The target was a DUF615 domain-containing protein from Gammaproteobacteria.

Target sequence: MRTDKKRLPVSDDLFDGPSKSQLKRDANKLQDLGVRLAALRPKQLATLDLNEVLLKAIEDYNLLPNSNNALKRHAQFIGKRMRGQDYDALLAAVEELENPRTTTRPGTPRKTLGVTAQACESLVAEPSTSEDAITQLIDQHPRLERQKLRQLVRNYFVAARKPDDAAAKRARTKLTTYLSQSLN

Starting minibinder sequence: SDYDKMMEILKEAASKGNPKEFEKIFFAVIDAFDDDGGDDDDDDKLYYYGMREYREMLRRLNQ

Predicted structure:
């Protein structure tokens, strides 16, 4: 429940400021980044310049029971504490931690791990959007063959309907391998 | 003060050592404190120290 003191009037005080839609998008960005921080390991969090209150809030997120309401309420608290942070600098630091450079693994191209994984996720997010995702990816990477990519994505969705995950894992690996070969 | 009363409720709940029951009480307390028209800083403080009680309870359970 909100209280009247927690809610700012949006009719007069914000006419010359950001729109209602922009304020919601800004709050969602802070909450999303906060939840991404909670997915980092403690040693990774220690490398960030976070104040103590925010750091504790992030650590507490991982202690809460898997309750949708509890996690959503806690993410809102984290987002509130994020308001004093340099969003762009923190986002860049988090992205580097999520996609570490691999100078100690010469056998695997570092570039393809991040790009390949993101391309795969976009292709298999929803069956209804897969054709649009295929078109966008091919526009960016003309070496991809549309029919090959459609077949690999279709094979994944067929396998993902099965109750065990072994077929889906194999189909995802074939898709990732093709993307890795083609996105370099 | 209302803050002190709410913190005593949370400390008592934490002493019982039931994480699911604490969660239920914690968010009920947060909702009740918000309805009293508290300052945003006081709400944040209650939330912060209430979560600290939760963490300390889990530590006592020797997880």
């Amino acid at each position: 429940m909100r209280t009247d003191k927690k809610r700012l009037p949006v009719s007069d005080d914000l006419f010359d400021g950001p729109s209602k839609s922009q304020l919601k998008r800004d709050a969602n960005k802070l909450q999303d980044l906060g939840v991404r921080l909670a997915a980092l390991r403690p040693k990774q969090l220690a490398t960030l310049d976070l104040n103590e209150v925010l750091l504790k809030a992030i650590e507490d997120y991982n202690l809460l029971p898997n309750s949708n309401n509890a996690l959503k309420r806690h993410a809102q608290f984290i987002g509130k504490r994020m308001r004093g942070q340099d969003y762009d600098a923190l986002l860049a630091a988090v992205e580097e931690l999520e996609n570490p450079r691999t100078t100690t693994r010469p056998g695997t191209p570092r570039k393809t791990l991040g790009v390949t994984a993101q391309a795969c996720e976009s292709l298999v997010a929803e069956p209804s959007t897969s054709e649009d995702a295929i078109t966008q990816l091919i526009d960016q990477h003309p070496r991809l063959e549309r029919q090959k990519l459609r077949q690999l994505v279709r094979n994944y969705f067929v396998a993902a309907r099965k109750p065990d995950d072994a077929a889906a894992k194999r189909a995802r690996t074939k898709l990732t391998t093709y993307l890795s070969q083609s996105l370099n | 003060s209302d803050y002190d009363k709410m913190m005593e409720i949370l400390k008592e709940a934490a002493s019982k050592g039931n994480p699911k029951e604490f969660e239920k009480i914690f968010f009920a307390v947060i909702d009740a404190f918000d309805d009293d028209g508290g300052d945003d800083d006081d709400d944040d403080k209650l939330y912060y120290y209430g979560m600290r009680e939760y963490r300390e309870m889990l530590r006592r359970l020797n997880q």

No binding measurements enter this account; all structures and effects are predictions.

## Step 1: E23K

E23K, in binder helix 2, had a negative predicted effect and was dropped. The glutamate had rested against target P65, whereas the lysine variant could not be placed reliably on the target. A positive charge may be poorly tolerated beside this nonpolar residue.

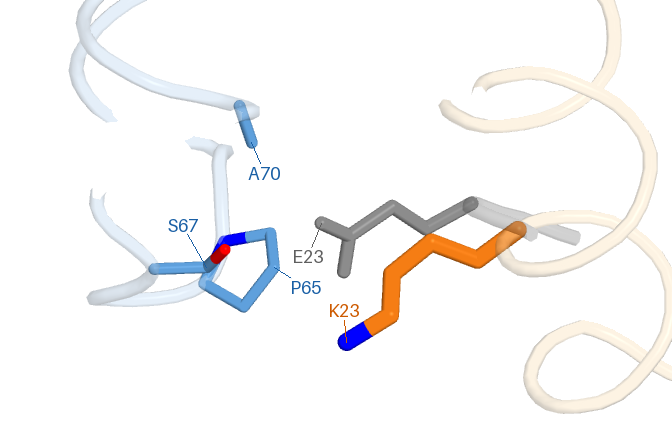
E23K near target P65, S67 and A70, with the old side chain in gray, the new one in orange and target residues in blue. These views use one predicted model apiece and draw its polar contacts as dashes; the text goes by what most predictions agree on, which may be fewer bonds.

## Step 2: D34L

With D34L, also in helix 2, the design was less likely to bind, by the model, so aspartate stayed. D34 had made no consistent contact with the target, and the variant had no dependable binding mode, leaving the loss unexplained.

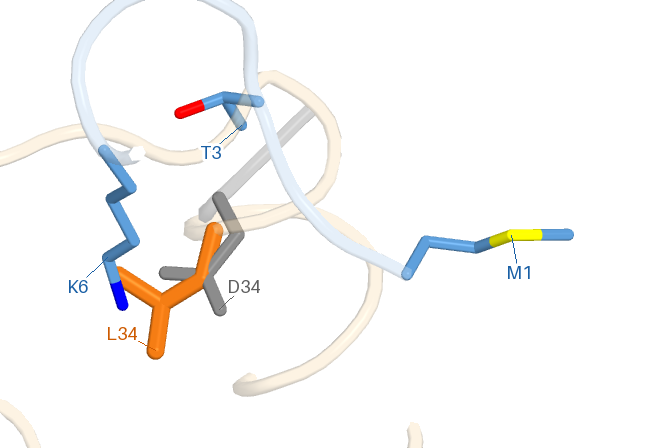
D34L, superposed on the earlier pose, with target M1, T3 and K6.

## Step 3: M51F

M51F, in helix 3, scored about level with the working design and was not adopted. Phenylalanine lay against target D60, L64 and H74, just as methionine had. The site appeared to accept either large hydrophobic side chain.

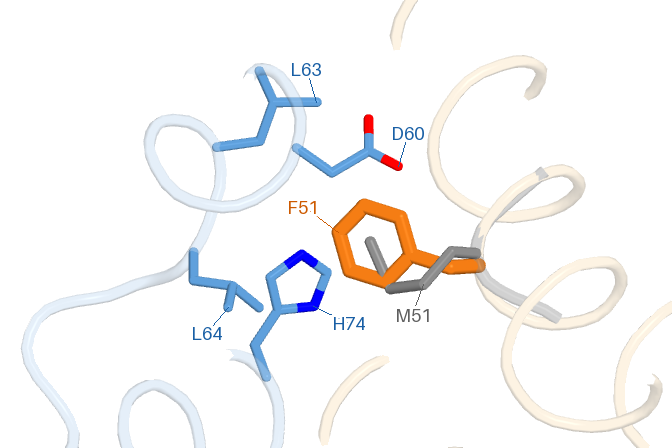
M51F with target D60, L63, L64 and H74, the old binder superposed on the new pose.

## Step 4: G37Q

The predicted effect of G37Q was neutral, and glycine was retained. Neither residue engaged the target consistently from this binder loop.

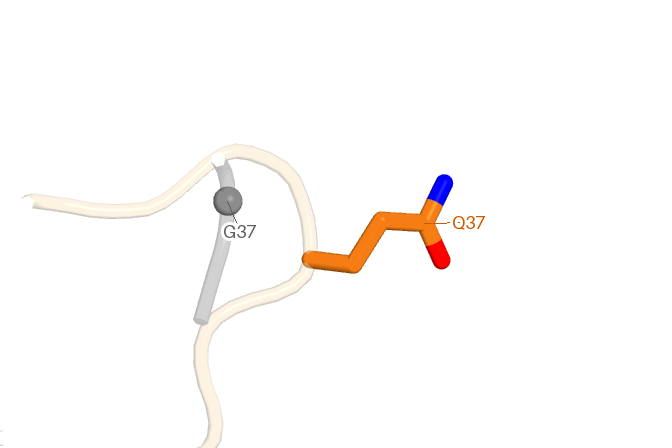
G37Q, the old binder superposed on the new pose, with no target residue near enough to draw.

## Step 5: D40E

D40E, in helix 3, left predicted binding essentially unchanged and was set aside. It lengthened the side chain while preserving the charge. The binder shifted on the target, but neither acid formed a lasting contact.

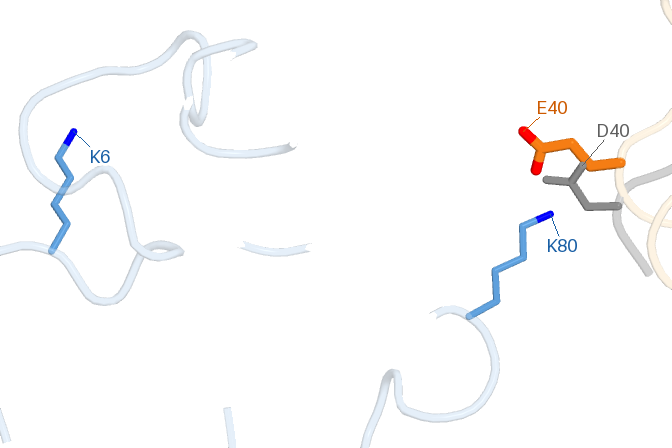
D40E with target K6 and K80.

## Step 6: Y54F

The helix 3 variant Y54F was about as likely to bind as the working design, by the model, and was not kept. Both rings leaned on target L64, suggesting that the hydroxyl contributed little at this stage. As the binder repositioned, target F77 gained contact with binder Y48 and lost it with binder D44.

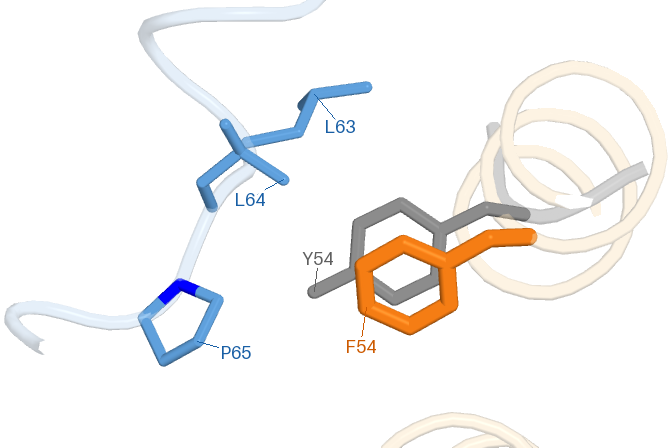
Y54F with target L63, L64 and P65.

## Step 7: Y47F+E53Q

Y47F+E53Q, both in helix 3, was predicted to destabilize the complex and was discarded. Binder Y47 had packed against target H74 and F77 and hydrogen-bonded to H74, while binder E53 had no regular partner. The variant gave no trustworthy pose. Loss of the tyrosine hydroxyl was a plausible cause, although the two changes were not separated.

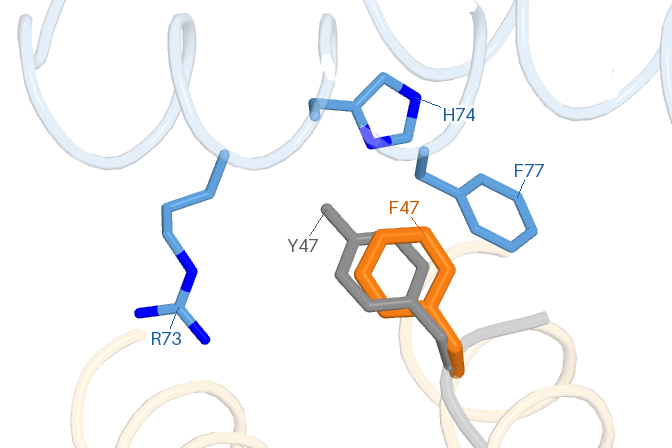
Y47F, superposed on the earlier pose, with target R73, H74 and F77.

## Step 8: Y47E

Y47E scored below the working design, so tyrosine remained. No well-defined complex emerged. Glutamate can accept hydrogen bonds, but it probably could not replace the aromatic surface that tyrosine had presented to target H74 and F77.

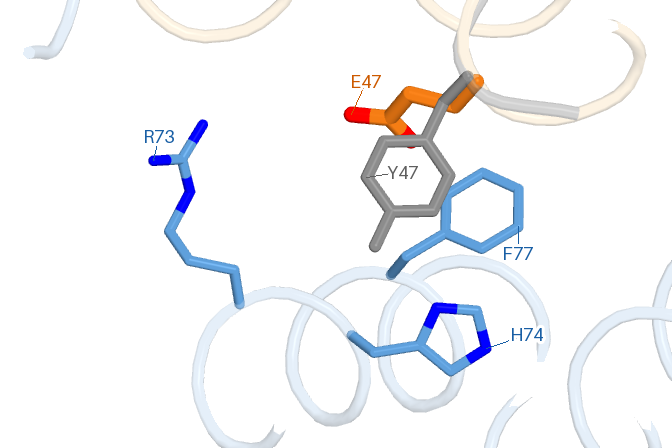
Y47E, superposed on the earlier pose, with target R73, H74 and F77.

## Step 9: M51N

The M51N variant was expected to be a weaker binder and was rejected. Methionine had nestled among target D60, L64 and H74; with asparagine, the binder's placement became uncertain. Since phenylalanine had been tolerated, asparagine was probably too short and polar for this site.

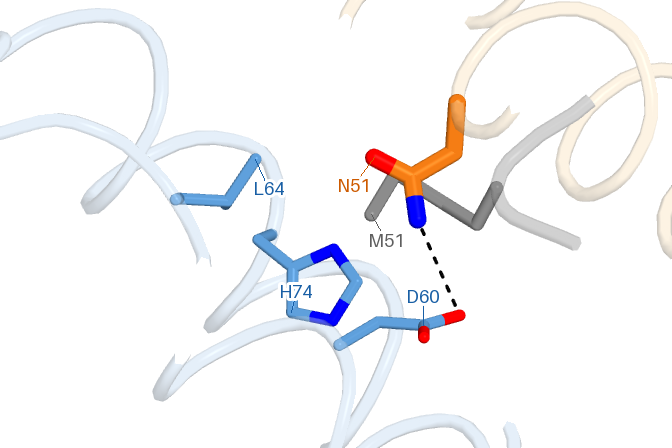
M51N with target D60, L64 and H74.

## Step 10: E23K+D44E

The predicted effect of E23K+D44E was negative, and neither change was kept. Binder E23 had touched target P65, while binder D44, in helix 3, had contacted target F77 and formed salt bridges with K80 and R81. The variant could not be positioned with confidence. E23K alone had already been unfavorable, so the effect of lengthening the acid at position 44 remained unknown.

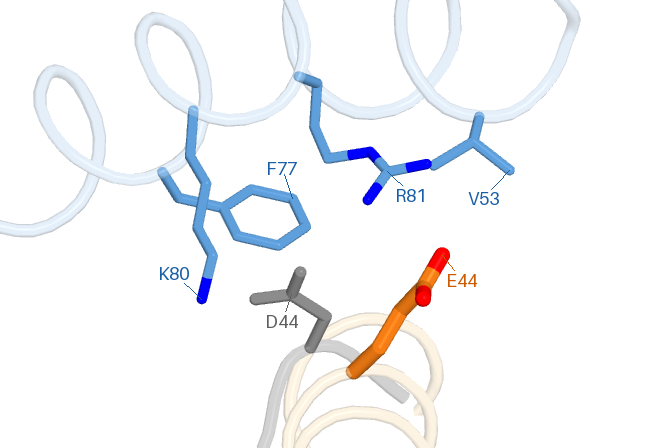
D44E, superposed on the earlier pose, with target V53, F77, K80 and R81.

## Step 11: D35H

D35H, in helix 2, made no appreciable predicted difference and was not carried forward. Neither side chain held a persistent target contact, consistent with this negative charge being dispensable.

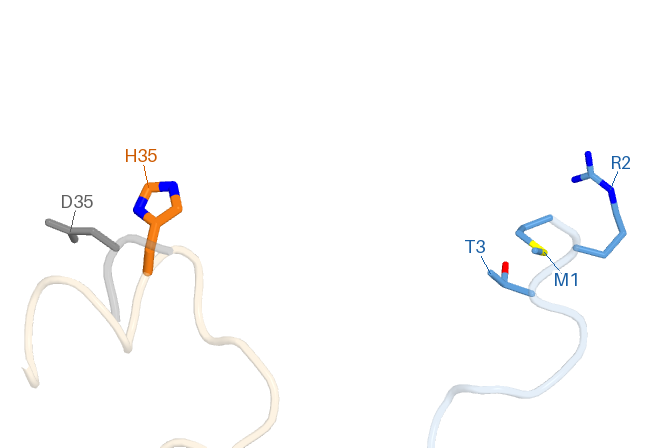
D35H with target M1, R2 and T3.

## Step 12: D43L+E53K

D43L+E53K, both in helix 3, was predicted to stabilize the complex and became the working design. Neither original acid had steadily contacted the target. Binder L43 only grazed target R73, and binder K53 found no regular partner.

Further contacts appeared along binder helix 2, where F27 reached target L64, and I30 and D34 settled against target R73. Removing two acids from a very acidic binder may have eased internal repulsion and helped that helix seat, but neither change could be credited alone.

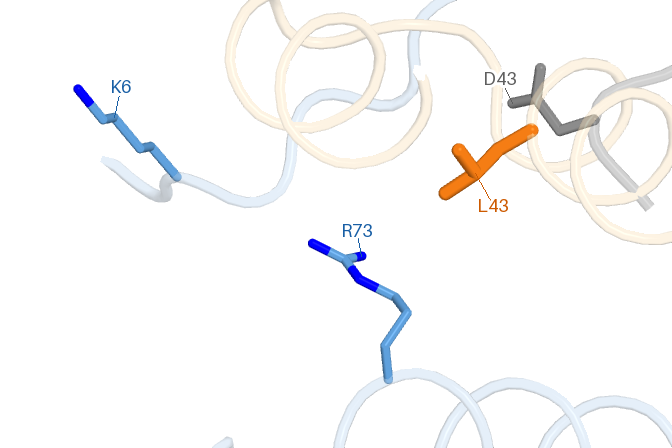
D43L with target K6 and R73.

## Step 13: E12K

E12K, in helix 1, scored above the working design and was incorporated. Neither glutamate nor lysine maintained contact with the target, so the contacts did not explain the benefit of this charge reversal.

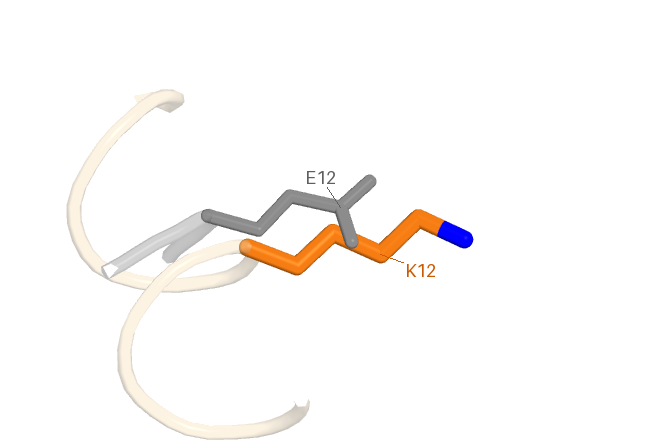
E12K, with no target residue near enough to draw.

## Step 14: R60K

R60K, in binder helix 3, was predicted to be neutral, and arginine stayed. The change preserved the positive charge at a position that had no sustained target contact before or after.

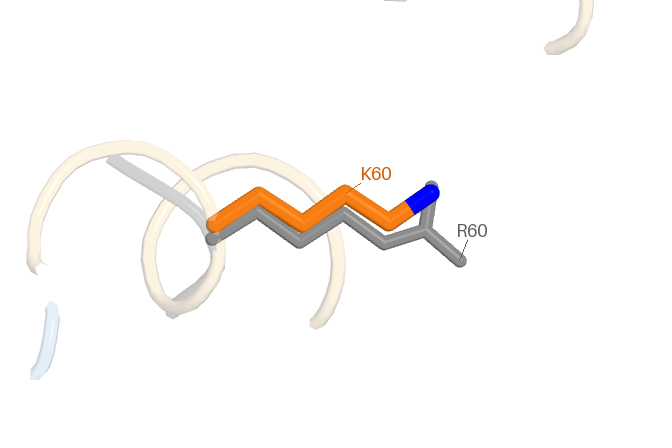
R60K, the old binder superposed on the new pose, with no target residue near enough to draw.

## Step 15: E23F+Y47W

With E23F+Y47W, the design was far less likely to bind, by the model, and both changes were dropped. Binder F23 added target L64 and A70 to the existing P65 contact. Binder W47 retained the packing against target H74 and F77 and a hydrogen bond to H74, but exchanged R73 for A57 and D60.

Elsewhere, binder D31 lost its hydrogen bond to target N69, binder M51 left target H74, and binder Y54 left target L64. The bulkier rings may have made their contacts at the expense of their neighbors, although the loss could not be assigned to either change.

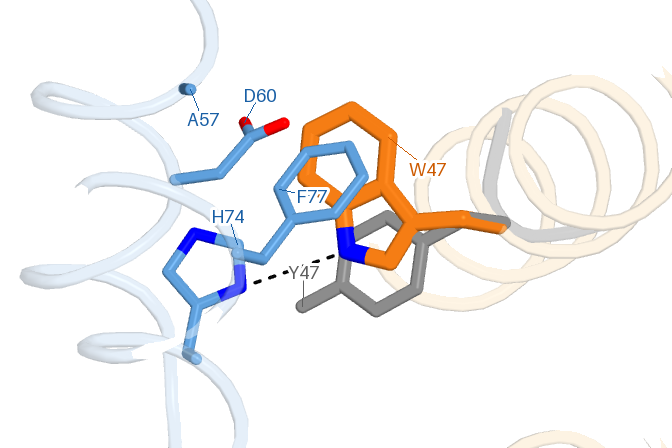
Y47W with target A57, D60, H74 and F77, the old binder superposed on the new pose.

## Step 16: E23I

E23I had a large positive predicted effect and joined the working design. Glutamate had contacted only target P65, whereas isoleucine covered both L64 and P65. This nonpolar target loop probably suited a branched hydrophobic side chain better than either glutamate or lysine.

The binder also shifted. Its Y48 gained a hydrogen bond to target R81, its Y54 gained one to the backbone of target L63, and its R55 packed against target D60.

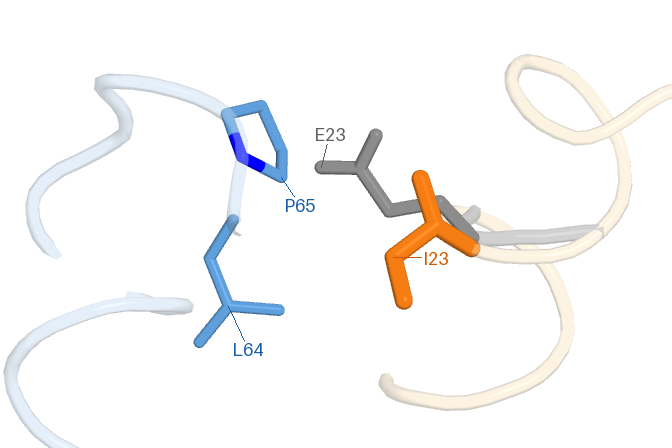
E23I with target L64 and P65, the old binder superposed on the new pose.

## Step 17: R55I

R55I, in helix 3, was expected to give a much weaker binder and was not adopted. Arginine had lain against target K56, D60 and L63, forming a salt bridge with D60 despite the nearby positive charge of K56. Isoleucine still touched D60 and L63 but could not pair with the acid.

Binder I23 and F27 lost contact with target L64, and binder Y48 lost its hydrogen bond to target R81. Binder R52 took up a salt bridge with target D60, also close to K56, and binder Y47 gained a hydrogen bond to the backbone of target H74. These gains did not compensate, suggesting that a bridge made from position 55 helped keep the wider interface aligned.

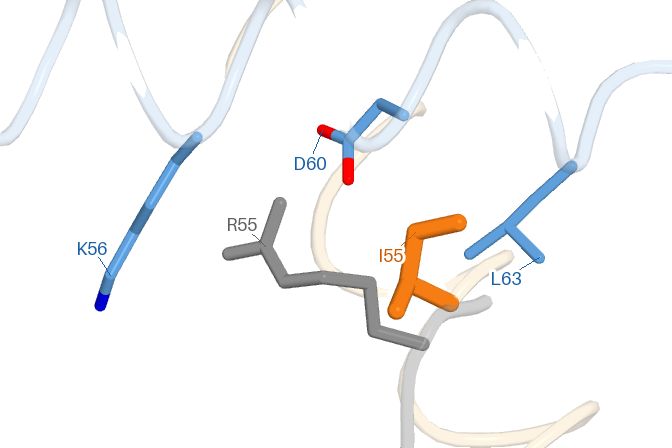
R55I with target K56, D60 and L63.

## Final design and target preferences

The best design carried E12K+E23I+D43L+E53K. It scored far above the starting design, and its interface was predicted with confidence.

Final sequence: SDYDKMMEILKKAASKGNPKEFIKIFFAVIDAFDDDGGDDDDLDKLYYYGMRKYREMLRRLNQ

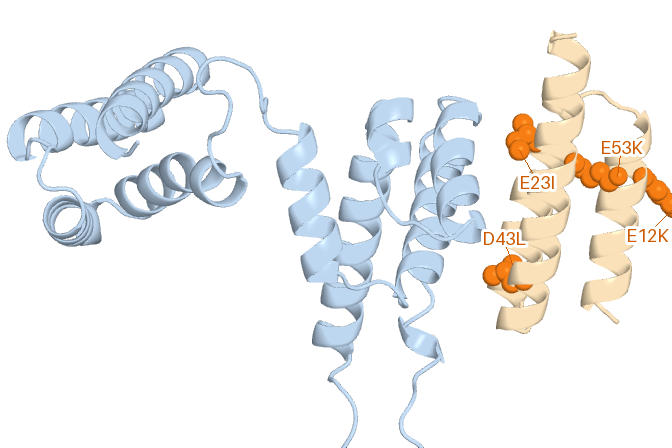
The final complex, with the target in pale blue, the binder in pale orange and the side chains changed by E12K+E23I+D43L+E53K as orange spheres.

The predictions favored an interface carried by binder helices 2 and 3, with hydrophobic cover for target L63, L64 and P65. Binder I23, F27, M51, Y54 and L58 supplied that cover. Isoleucine was the best residue tried at position 23, and position 51 accepted methionine or phenylalanine. Tyrosine was preferred at position 47, where it combined packing against target R73, H74 and F77 with a hydrogen bond to H74. Binder Y48 extended the aromatic contact to target V53 and F77.

Around this core, the modelled complex paired opposite charges: binder R55 with target D60, binder D31 and D34 with target R73, binder D40 with target K80, and binder D44 with target K80 and R81. The predictions also favored keeping E12K and the pair D43L+E53K, despite their scant direct contact with the target.

They disfavored lysine at binder position 23, leucine at 34, glutamate at 47, a short polar residue at 51 and, most strongly, enlarging 23 and 47 together with bulky aromatics or trading the salt-bridging arginine at 55 for isoleucine.